# Mutations at the interface between a nanobody and the mini-circle protein

A tyrosine on a helix of the target, the mini-circle protein from the Terrabacteria group, is the most distinctive residue of this binding site, which otherwise mixes hydrophobic and charged side chains. The binder is a nanobody of 113 residues. All structures and changes in binding described here are predicted rather than measured.

Target sequence: MAATLADLGDDLANRRPDLPGANSAYVIVTHCLGVMEFWGGHVIADRAITRDRDAEFVAHGPVADLISRVRVQRTRLDADLASYDGAAPPRGSLDGRRREGDEEFTRTQGGVLMHIYEELAQHRGHLDLTADLVRKEHP

Starting nanobody: QVQLQESGGGLVQAGGSLRLSCAASGNISSILVIGWYRQAPGKEREFVAAIFRNGVTLYADSVKGRFTISRDNAKNTVYLQMNSLKPEDTAVYYCASDLRGYWGQGTQVTVSS

Structure prediction before any mutation:
């Protein structure tokens, strides 16, 4: 994530590809941080968090700031997983926030961590494609 | 940019063991997570196991209890110890950094009955 942002620079990282509904690289990485903060911080570790998911999808700014946030979030995930027990229930409550289809993976911390992994892998693919598109559109 | 090289595949009888290696060209402690994937002929690539830099591991249900992922930071290598191998474990095995990777050539594992 950080290397791709650094290569794009401030201008390209904040550009949306010329496709309907496409997100910028900046938005995609910001959303990945939100995924780790909510599922890792709140749900696995029961850490007090603040997350505005809607704000992630309009995020923009300097790449250096976002790279710094990526490094901080990786360190937070290390700490959030320090007491990880894959067979144990999540420590943070999901009452009133569970969406249809979430029941299976949210029974255990292992299911939640697998969800984090899958989300990050999917968005890494989106990030790489997005970077290629904006580079070609703005040589 | 860290590059990964798979090795350790081979032919083994059902019930046997193999250890796969994923050697990195750079410092693996800078990588958030390293994963193993496999692809059998005519099937989609599937997740096998992953190890986070803090040592936490994930496994696909089909390999839980039989496979163990580990890392050796001094050797810049991640290992997949595969025990109690079954014919359905036959595949090309790939390692990847940062949740997606270079899909190199992989290493062939063939389990005969």
């Amino acid at each position: 994530m950080a290397a791709t942002l650094a290569d794009l620079g401030d201008d390209l990282a904040n550009r949306r590809p010329d496709l309907p509904g496409a997100n910028s690289a900046y938005v995609i990485v910001t959303h990945c941080l939100g995924v780790m903060e909510f599922w890792g911080g709140h749900v696995i570790a029961d850490r007090a968090i603040t997350r505005d998911r809607d704000a992630e999808f309009v995020a923009h700014g300097p790449v250096a700031d976002l790279i710094s946030r990526v490094r901080v979030q990786r360190t937070r995930l290390d700490a959030d997983l320090a007491s990880y027990d894959g067979a144990a229930p999540p420590r943070g409550s999901l009452d009133g926030r569970r969406r249809e289809g979430d029941e299976e993976f949210t029974r255990t911390q292992g299911g939640v961590l697998m969800h984090i992994y899958e989300e990050l892998a999917q968005h890494r693919g989106h990030l790489d494609l997005t970077a290629d598109l904006v580079r070609k559109e703005h040589p | 940019q860290v590059q990964l090289q798979e090795s350790g595949g081979g032919l083994v009888q059902a019930g046997g063991s193999l250890r796969l290696s994923c050697a990195a060209s750079g410092n693996i402690s800078s990588i958030l997570v390293i994963g193993w994937y496999r692809q059998a002929p005519g099937k989609e690539r599937e997740f096998v196991a992953a190890i986070f830099r803090n040592g936490v591991t994930l496994y696909a249900d089909s390999v839980k209890g039989r496979f163990t992922i580990s890392r050796d930071n001094a050797k810049n290598t991640v290992y997949l110890q595969m025990n109690s191998l079954k014919p359905e474990d036959t595949a090309v095995y790939y390692c990847a950094s940062d949740l997606r990777g270079y899909w190199g050539q992989g290493t062939q594992v063939t389990v005969s009955s």

Numbering runs sequentially along each chain and follows no antibody scheme. At the start, the target's tyrosine, Y117, is surrounded by binder residues V33, Y37, F47, A50, L58 and L99, and forms a hydrogen bond with Y37. Binder L32 and F52 meet target L77, while binder R53 and N54 engage target D78. Each mutant is compared with its parent, the best design so far.

## V to I at position 56

After V56 becomes I, the binder is predicted to bind more loosely, and the parent stands. In CDR2, valine rests against target Y84. Isoleucine also reaches L81, but binder N54 loses its hydrogen bond to the backbone of target D78. The extra bulk may nudge the loop out of place.

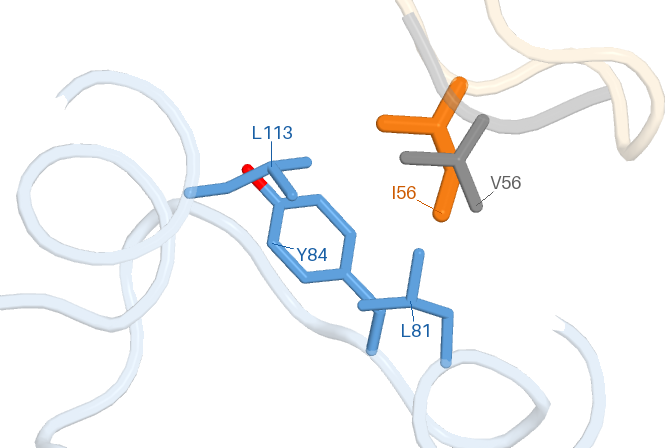
V to I at position 56, with the old side chain in gray, the new in orange, and target L81, Y84 and L113 in blue. Here and below, any dashes link polar atoms that lie close in one sampled model; the discussion ignores those that don't recur across predictions.

## N to E at position 54 and L to W at position 58

For the mutant with E54 and W58, predicted binding is far lower. In the parent's CDR2, N54 bonds to the backbone of target D78, and L58 lies against target L113, M114 and Y117. The mutant cannot be placed reliably, so repulsion from D78 and crowding by tryptophan are only possible explanations.

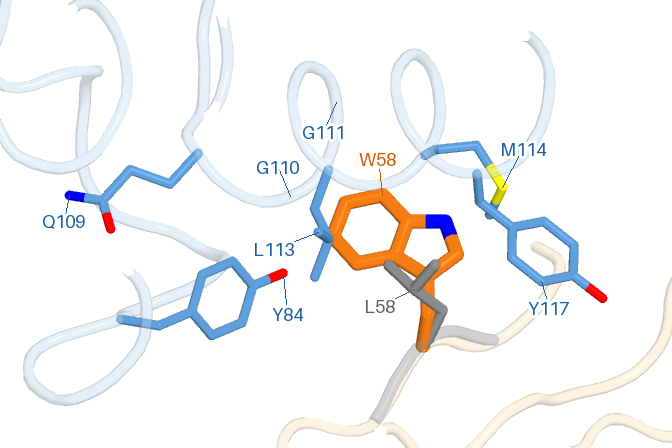
L to W at position 58, overlaid on the parent's pose, near target L113, M114 and Y117.

## A to D at position 50, F to Y at position 52 and L to H at position 99

With D50, Y52 and H99 introduced, predicted affinity worsens greatly. All three replace nonpolar contacts: A50 with target Y117, F52 with L77 and L113, and L99 with Y117, L120 and A121. Burying polar groups here is probably costly, though no dependable structure shows which mutation matters.

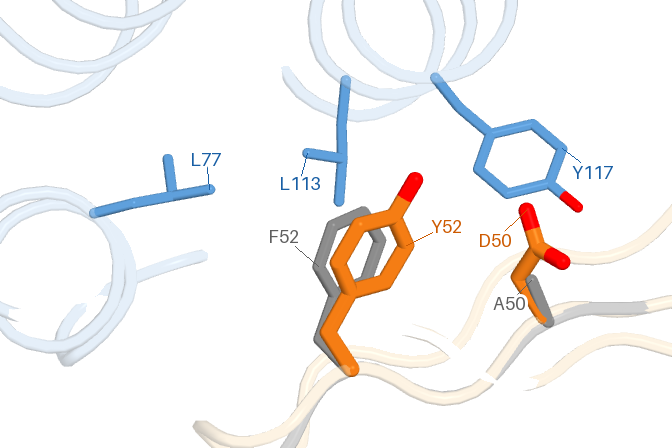
F to Y at position 52 and A to D at position 50, on the parent's pose, with target L77, L113 and Y117.

## N to F at position 54, L to F at position 58 and Y to H at position 59

Together, F54, F58 and H59 are predicted to make the binder stick much less tightly. Phenylalanine lacks the polar amide that N54 presents to target D78, and may fit less well than leucine against L113, M114 and Y117. Binder Y59 only grazes target M114. The mutant's binding mode is uncertain, and the effects cannot be separated.

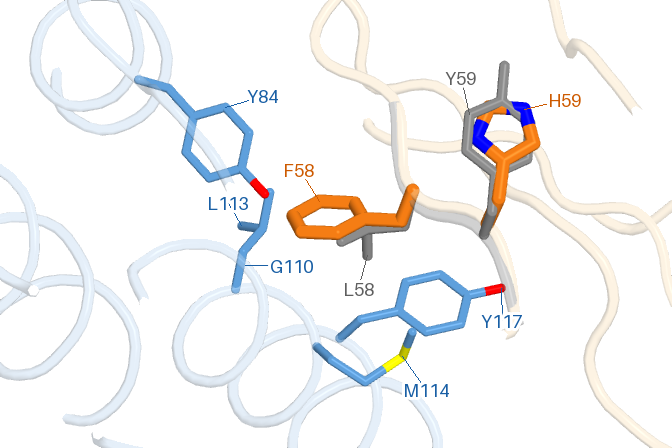
L to F at position 58 and Y to H at position 59, on the parent's pose, with target L113, M114 and Y117.

## V to H at position 56

After V56 becomes H, the binder is expected to bind far more loosely. Histidine's contacts cannot be assigned with confidence. Since isoleucine also loses ground here, the space beside target Y84 seems to suit a small nonpolar side chain.

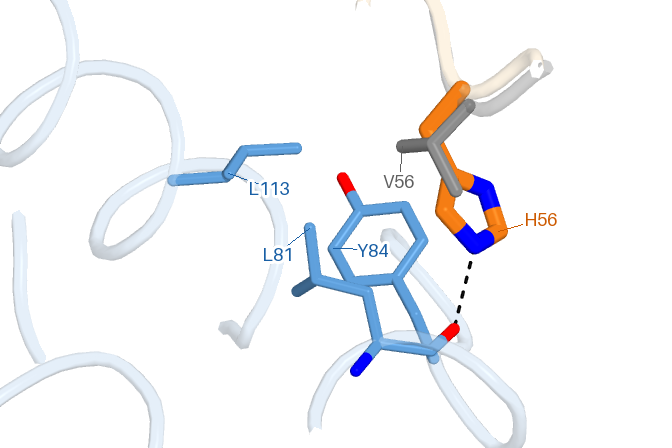
V to H at position 56, with target L81, Y84 and L113.

## G to L at position 35 and D to V at position 98

For the mutant with L35 and V98, computed binding is much lower. In the parent, G35 of CDR1 lies just within reach of target Y117, and D98 of CDR3 brushes target R74 and R124. Leucine may crowd the tyrosine, and valine removes a negative charge near the arginines, but no reliable model confirms either cause.

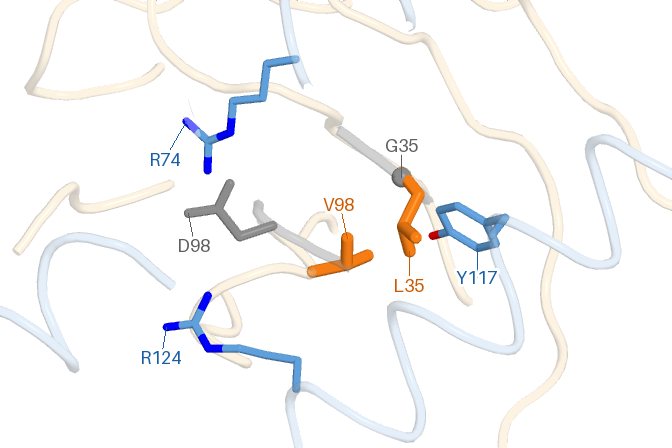
D to V at position 98 and G to L at position 35, on the parent's pose, with target R74, Y117 and R124.

## R to K at position 53

With K replacing R53, predicted affinity falls sharply. This CDR2 arginine lies against target D78 and forms a salt bridge with it, whereas lysine scarcely reaches it. Binder L32 also loses contact with target R74. Because the charge is unchanged, arginine's length and broad guanidinium group appear to matter.

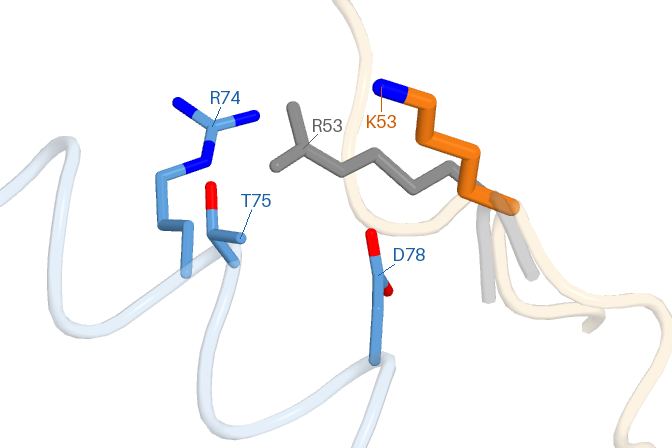
R to K at position 53, with target R74, T75 and D78.

## N to Q at position 54

Put simply, N to Q at position 54 is predicted to make the binder stick more tightly, and this mutant becomes the parent. Glutamine gives up the hydrogen bond to the backbone of target D78, but stays against that residue and reaches L81, which binder F52 now also contacts. The extra methylene plausibly extends hydrophobic contact along the helix while preserving a neutral amide.

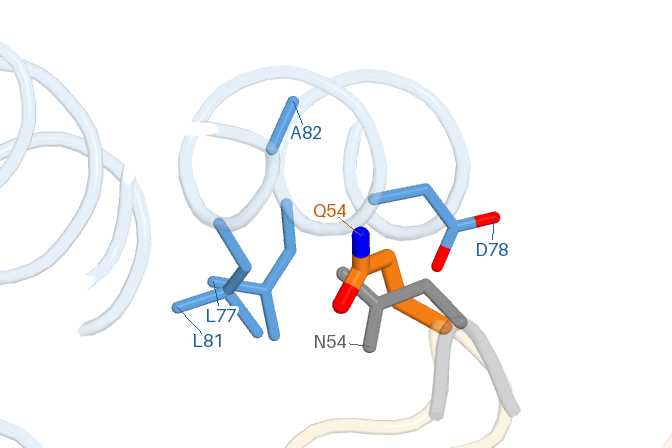
N to Q at position 54, with target L77, D78, L81 and A82.

## V to I at position 33, G to S at position 35 and R to E at position 100

After I33, S35 and E100 are introduced, the binder is predicted to bind more tightly, and all three are carried forward. In CDR1, isoleucine keeps valine's contact with target Y117, and serine adds a hydrogen bond to it. In CDR3, an arginine that only skims target R124 and D128 gives way to a glutamate that forms a salt bridge with R124. Binder R53 loses some contact with target D78. Both new polar interactions are chemically favorable, but no single mutation can be credited.

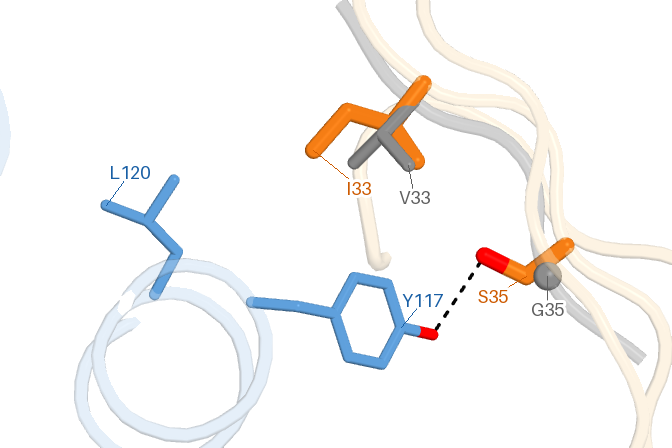
V to I at position 33 and G to S at position 35, with target Y117 and L120.

## S to R at position 35, V to I at position 56 and Y to W at position 59

For the mutant with R35, I56 and W59, predicted binding is far lower. No trustworthy complex emerges. Arginine is probably too long for serine's place beside target Y117. Isoleucine, already unfavorable alone, replaces a valine now settled against target L81, Y84 and L113. The effect of tryptophan near target M114 is unknown.

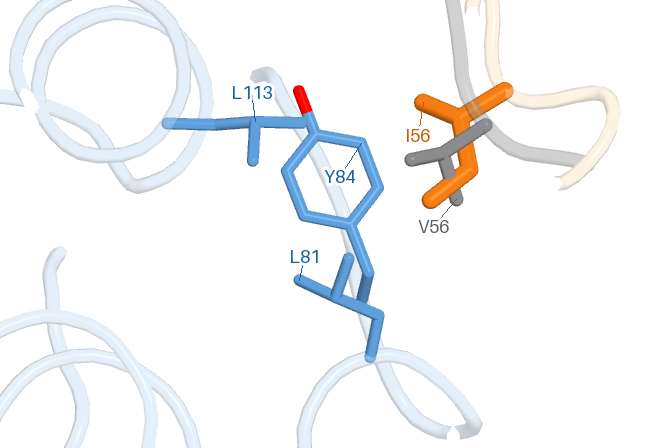
V to I at position 56, beside target L81, Y84 and L113.

## I to L at position 33, S to A at position 35 and E to R at position 100

With L33, A35 and R100 in place, modelled affinity worsens greatly. Leucine still meets target Y117, but alanine cannot keep serine's hydrogen bond, and arginine forfeits the salt bridge with target R124. Binder L32 and A50 also lose their respective contacts with target L77 and Y117, suggesting a broader loosening.

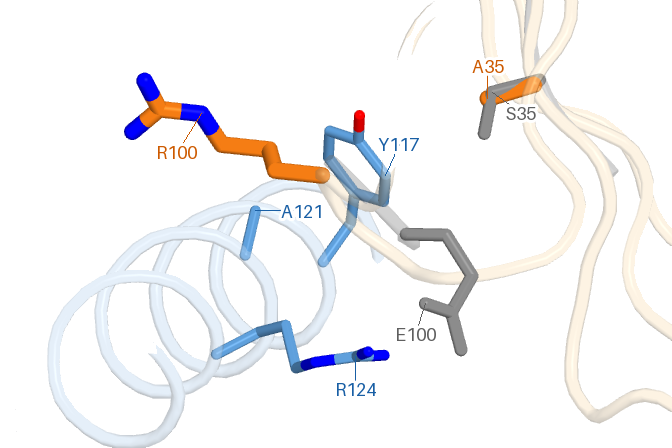
E to R at position 100 and S to A at position 35, with target Y117, A121 and R124.

## Q to K at position 54 and L to R at position 58

Together, K54 and R58 are expected to make the binder stick far less tightly. In the parent, Q54 lies along target D78 and L81, and L58 covers target L113, M114 and Y117. A charge on the latter, hydrophobic patch is a plausible liability, although the mutant's placement is too uncertain to tell.

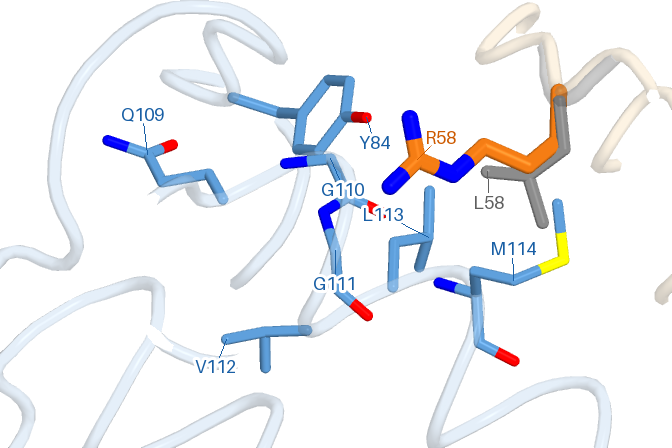
L to R at position 58, on the parent's pose, with target Y84, L113 and M114.

## F to Y at position 52 and Y to F at position 59

After the change to Y52 and F59, the binder is predicted to bind much more loosely. The ring at position 52 keeps target L77, L81 and L113 but loses Y117, while position 59 stays at the fringe of target M114. So modest a change in contacts hardly explains the drop. Burying a hydroxyl among leucines may contribute.

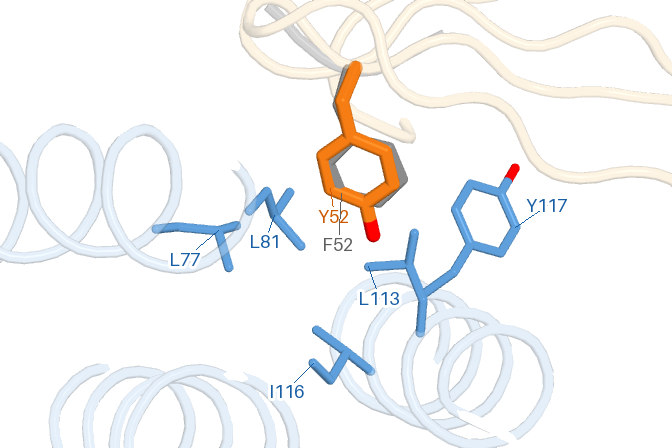
F to Y at position 52, with target L77, L81, L113, I116 and Y117.

## S to W at position 35 and F to L at position 52

For the mutant with W35 and L52, computed binding is far lower. Its geometry is unresolved, but tryptophan presumably overfills the space where serine bonds to target Y117. Leucine may also cover target L77, L81 and L113 less fully than phenylalanine does.

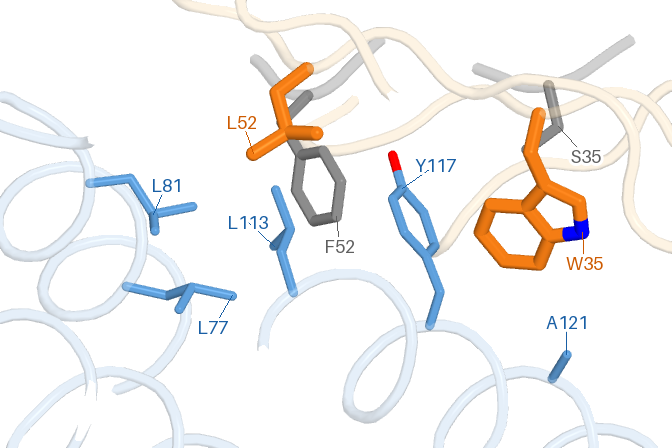
F to L at position 52 and S to W at position 35, with target L77, L81, L113 and Y117.

## L to F at position 32 and Y to L at position 59

With F32 and L59 introduced, predicted affinity improves, and this mutant becomes the parent. In CDR1, phenylalanine retains leucine's contacts with target R74 and L77 and extends to M36. Position 59 still only grazes target M114. Elsewhere, the backbone of binder L99 gains a hydrogen bond to target R124, and binder R53 no longer sits near the like charge of target R74. The larger hydrophobic ring is a reasonable explanation, though it is not tested alone.

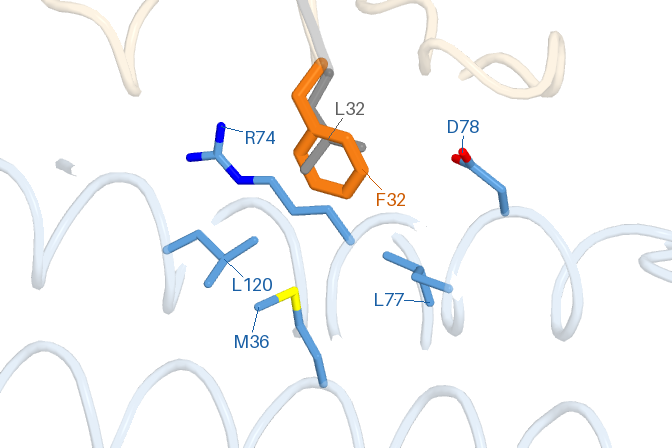
L to F at position 32, with target M36, R74 and L77.

## E to R at position 100

Put simply, E to R at position 100 is predicted to leave the binder sticking about as before, so the parent is retained. In this parent, E100 pairs with target R74. Arginine loses that salt bridge and sits near the like charge of target R124. Hydrogen bonds from binder D98 to target Y117, and from the L99 backbone to target M1 and R124, also disappear. In possible compensation, binder F52 gains contact with target Y117, and L99 with Y117 and A121.

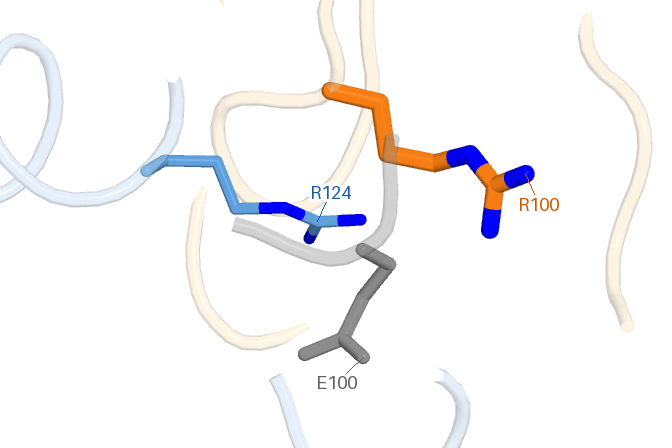
E to R at position 100, with the parent laid onto the mutant's pose, beside target R124.

## The best design and what the target favors

The best design carries L to F at position 32, V to I at 33, G to S at 35, N to Q at 54, Y to L at 59 and R to E at 100. It is predicted to bind far better than the starting nanobody, and its interface is modelled with confidence.

Final sequence: QVQLQESGGGLVQAGGSLRLSCAASGNISSIFIISWYRQAPGKEREFVAAIFRQGVTLLADSVKGRFTISRDNAKNTVYLQMNSLKPEDTAVYYCASDLEGYWGQGTQVTVSS

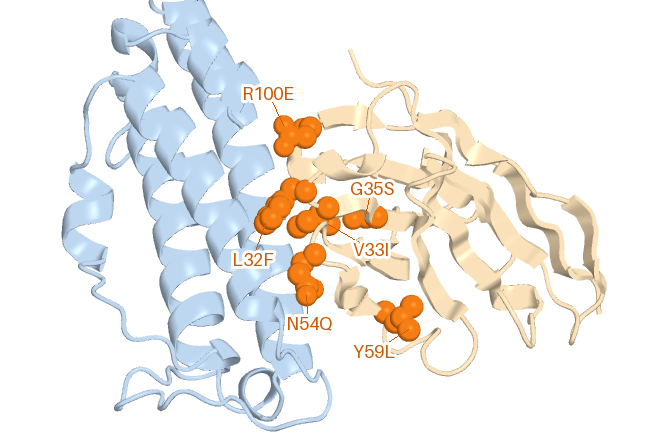
The whole final complex, with the target in pale blue, the binder in pale orange and side chains that differ from the start as orange spheres.

The predictions favor a binder that encloses target Y117 with nonpolar side chains (I33, F47, A50 and L58) and offers it hydrogen bonds (S35, Y37 and D98). They also favor hydrophobic cover for the neighboring surface: F32 against target M36 and L77, F52 among L77, L81 and L113, a compact V56 beside Y84, and L99 against L120. Near target D78, arginine is preferred to lysine at position 53, and glutamine to asparagine at 54. Position 59 is peripheral, and position 100 accepts either glutamate or arginine in the final design.

The predictions argue most directly against enlarging V56 or shortening R53 to lysine. Bulky residues at 35, aromatic or charged residues at 58, replacements for F52 and polar groups at 50 or 99 also appear unfavorable, although that evidence comes only from combined mutations.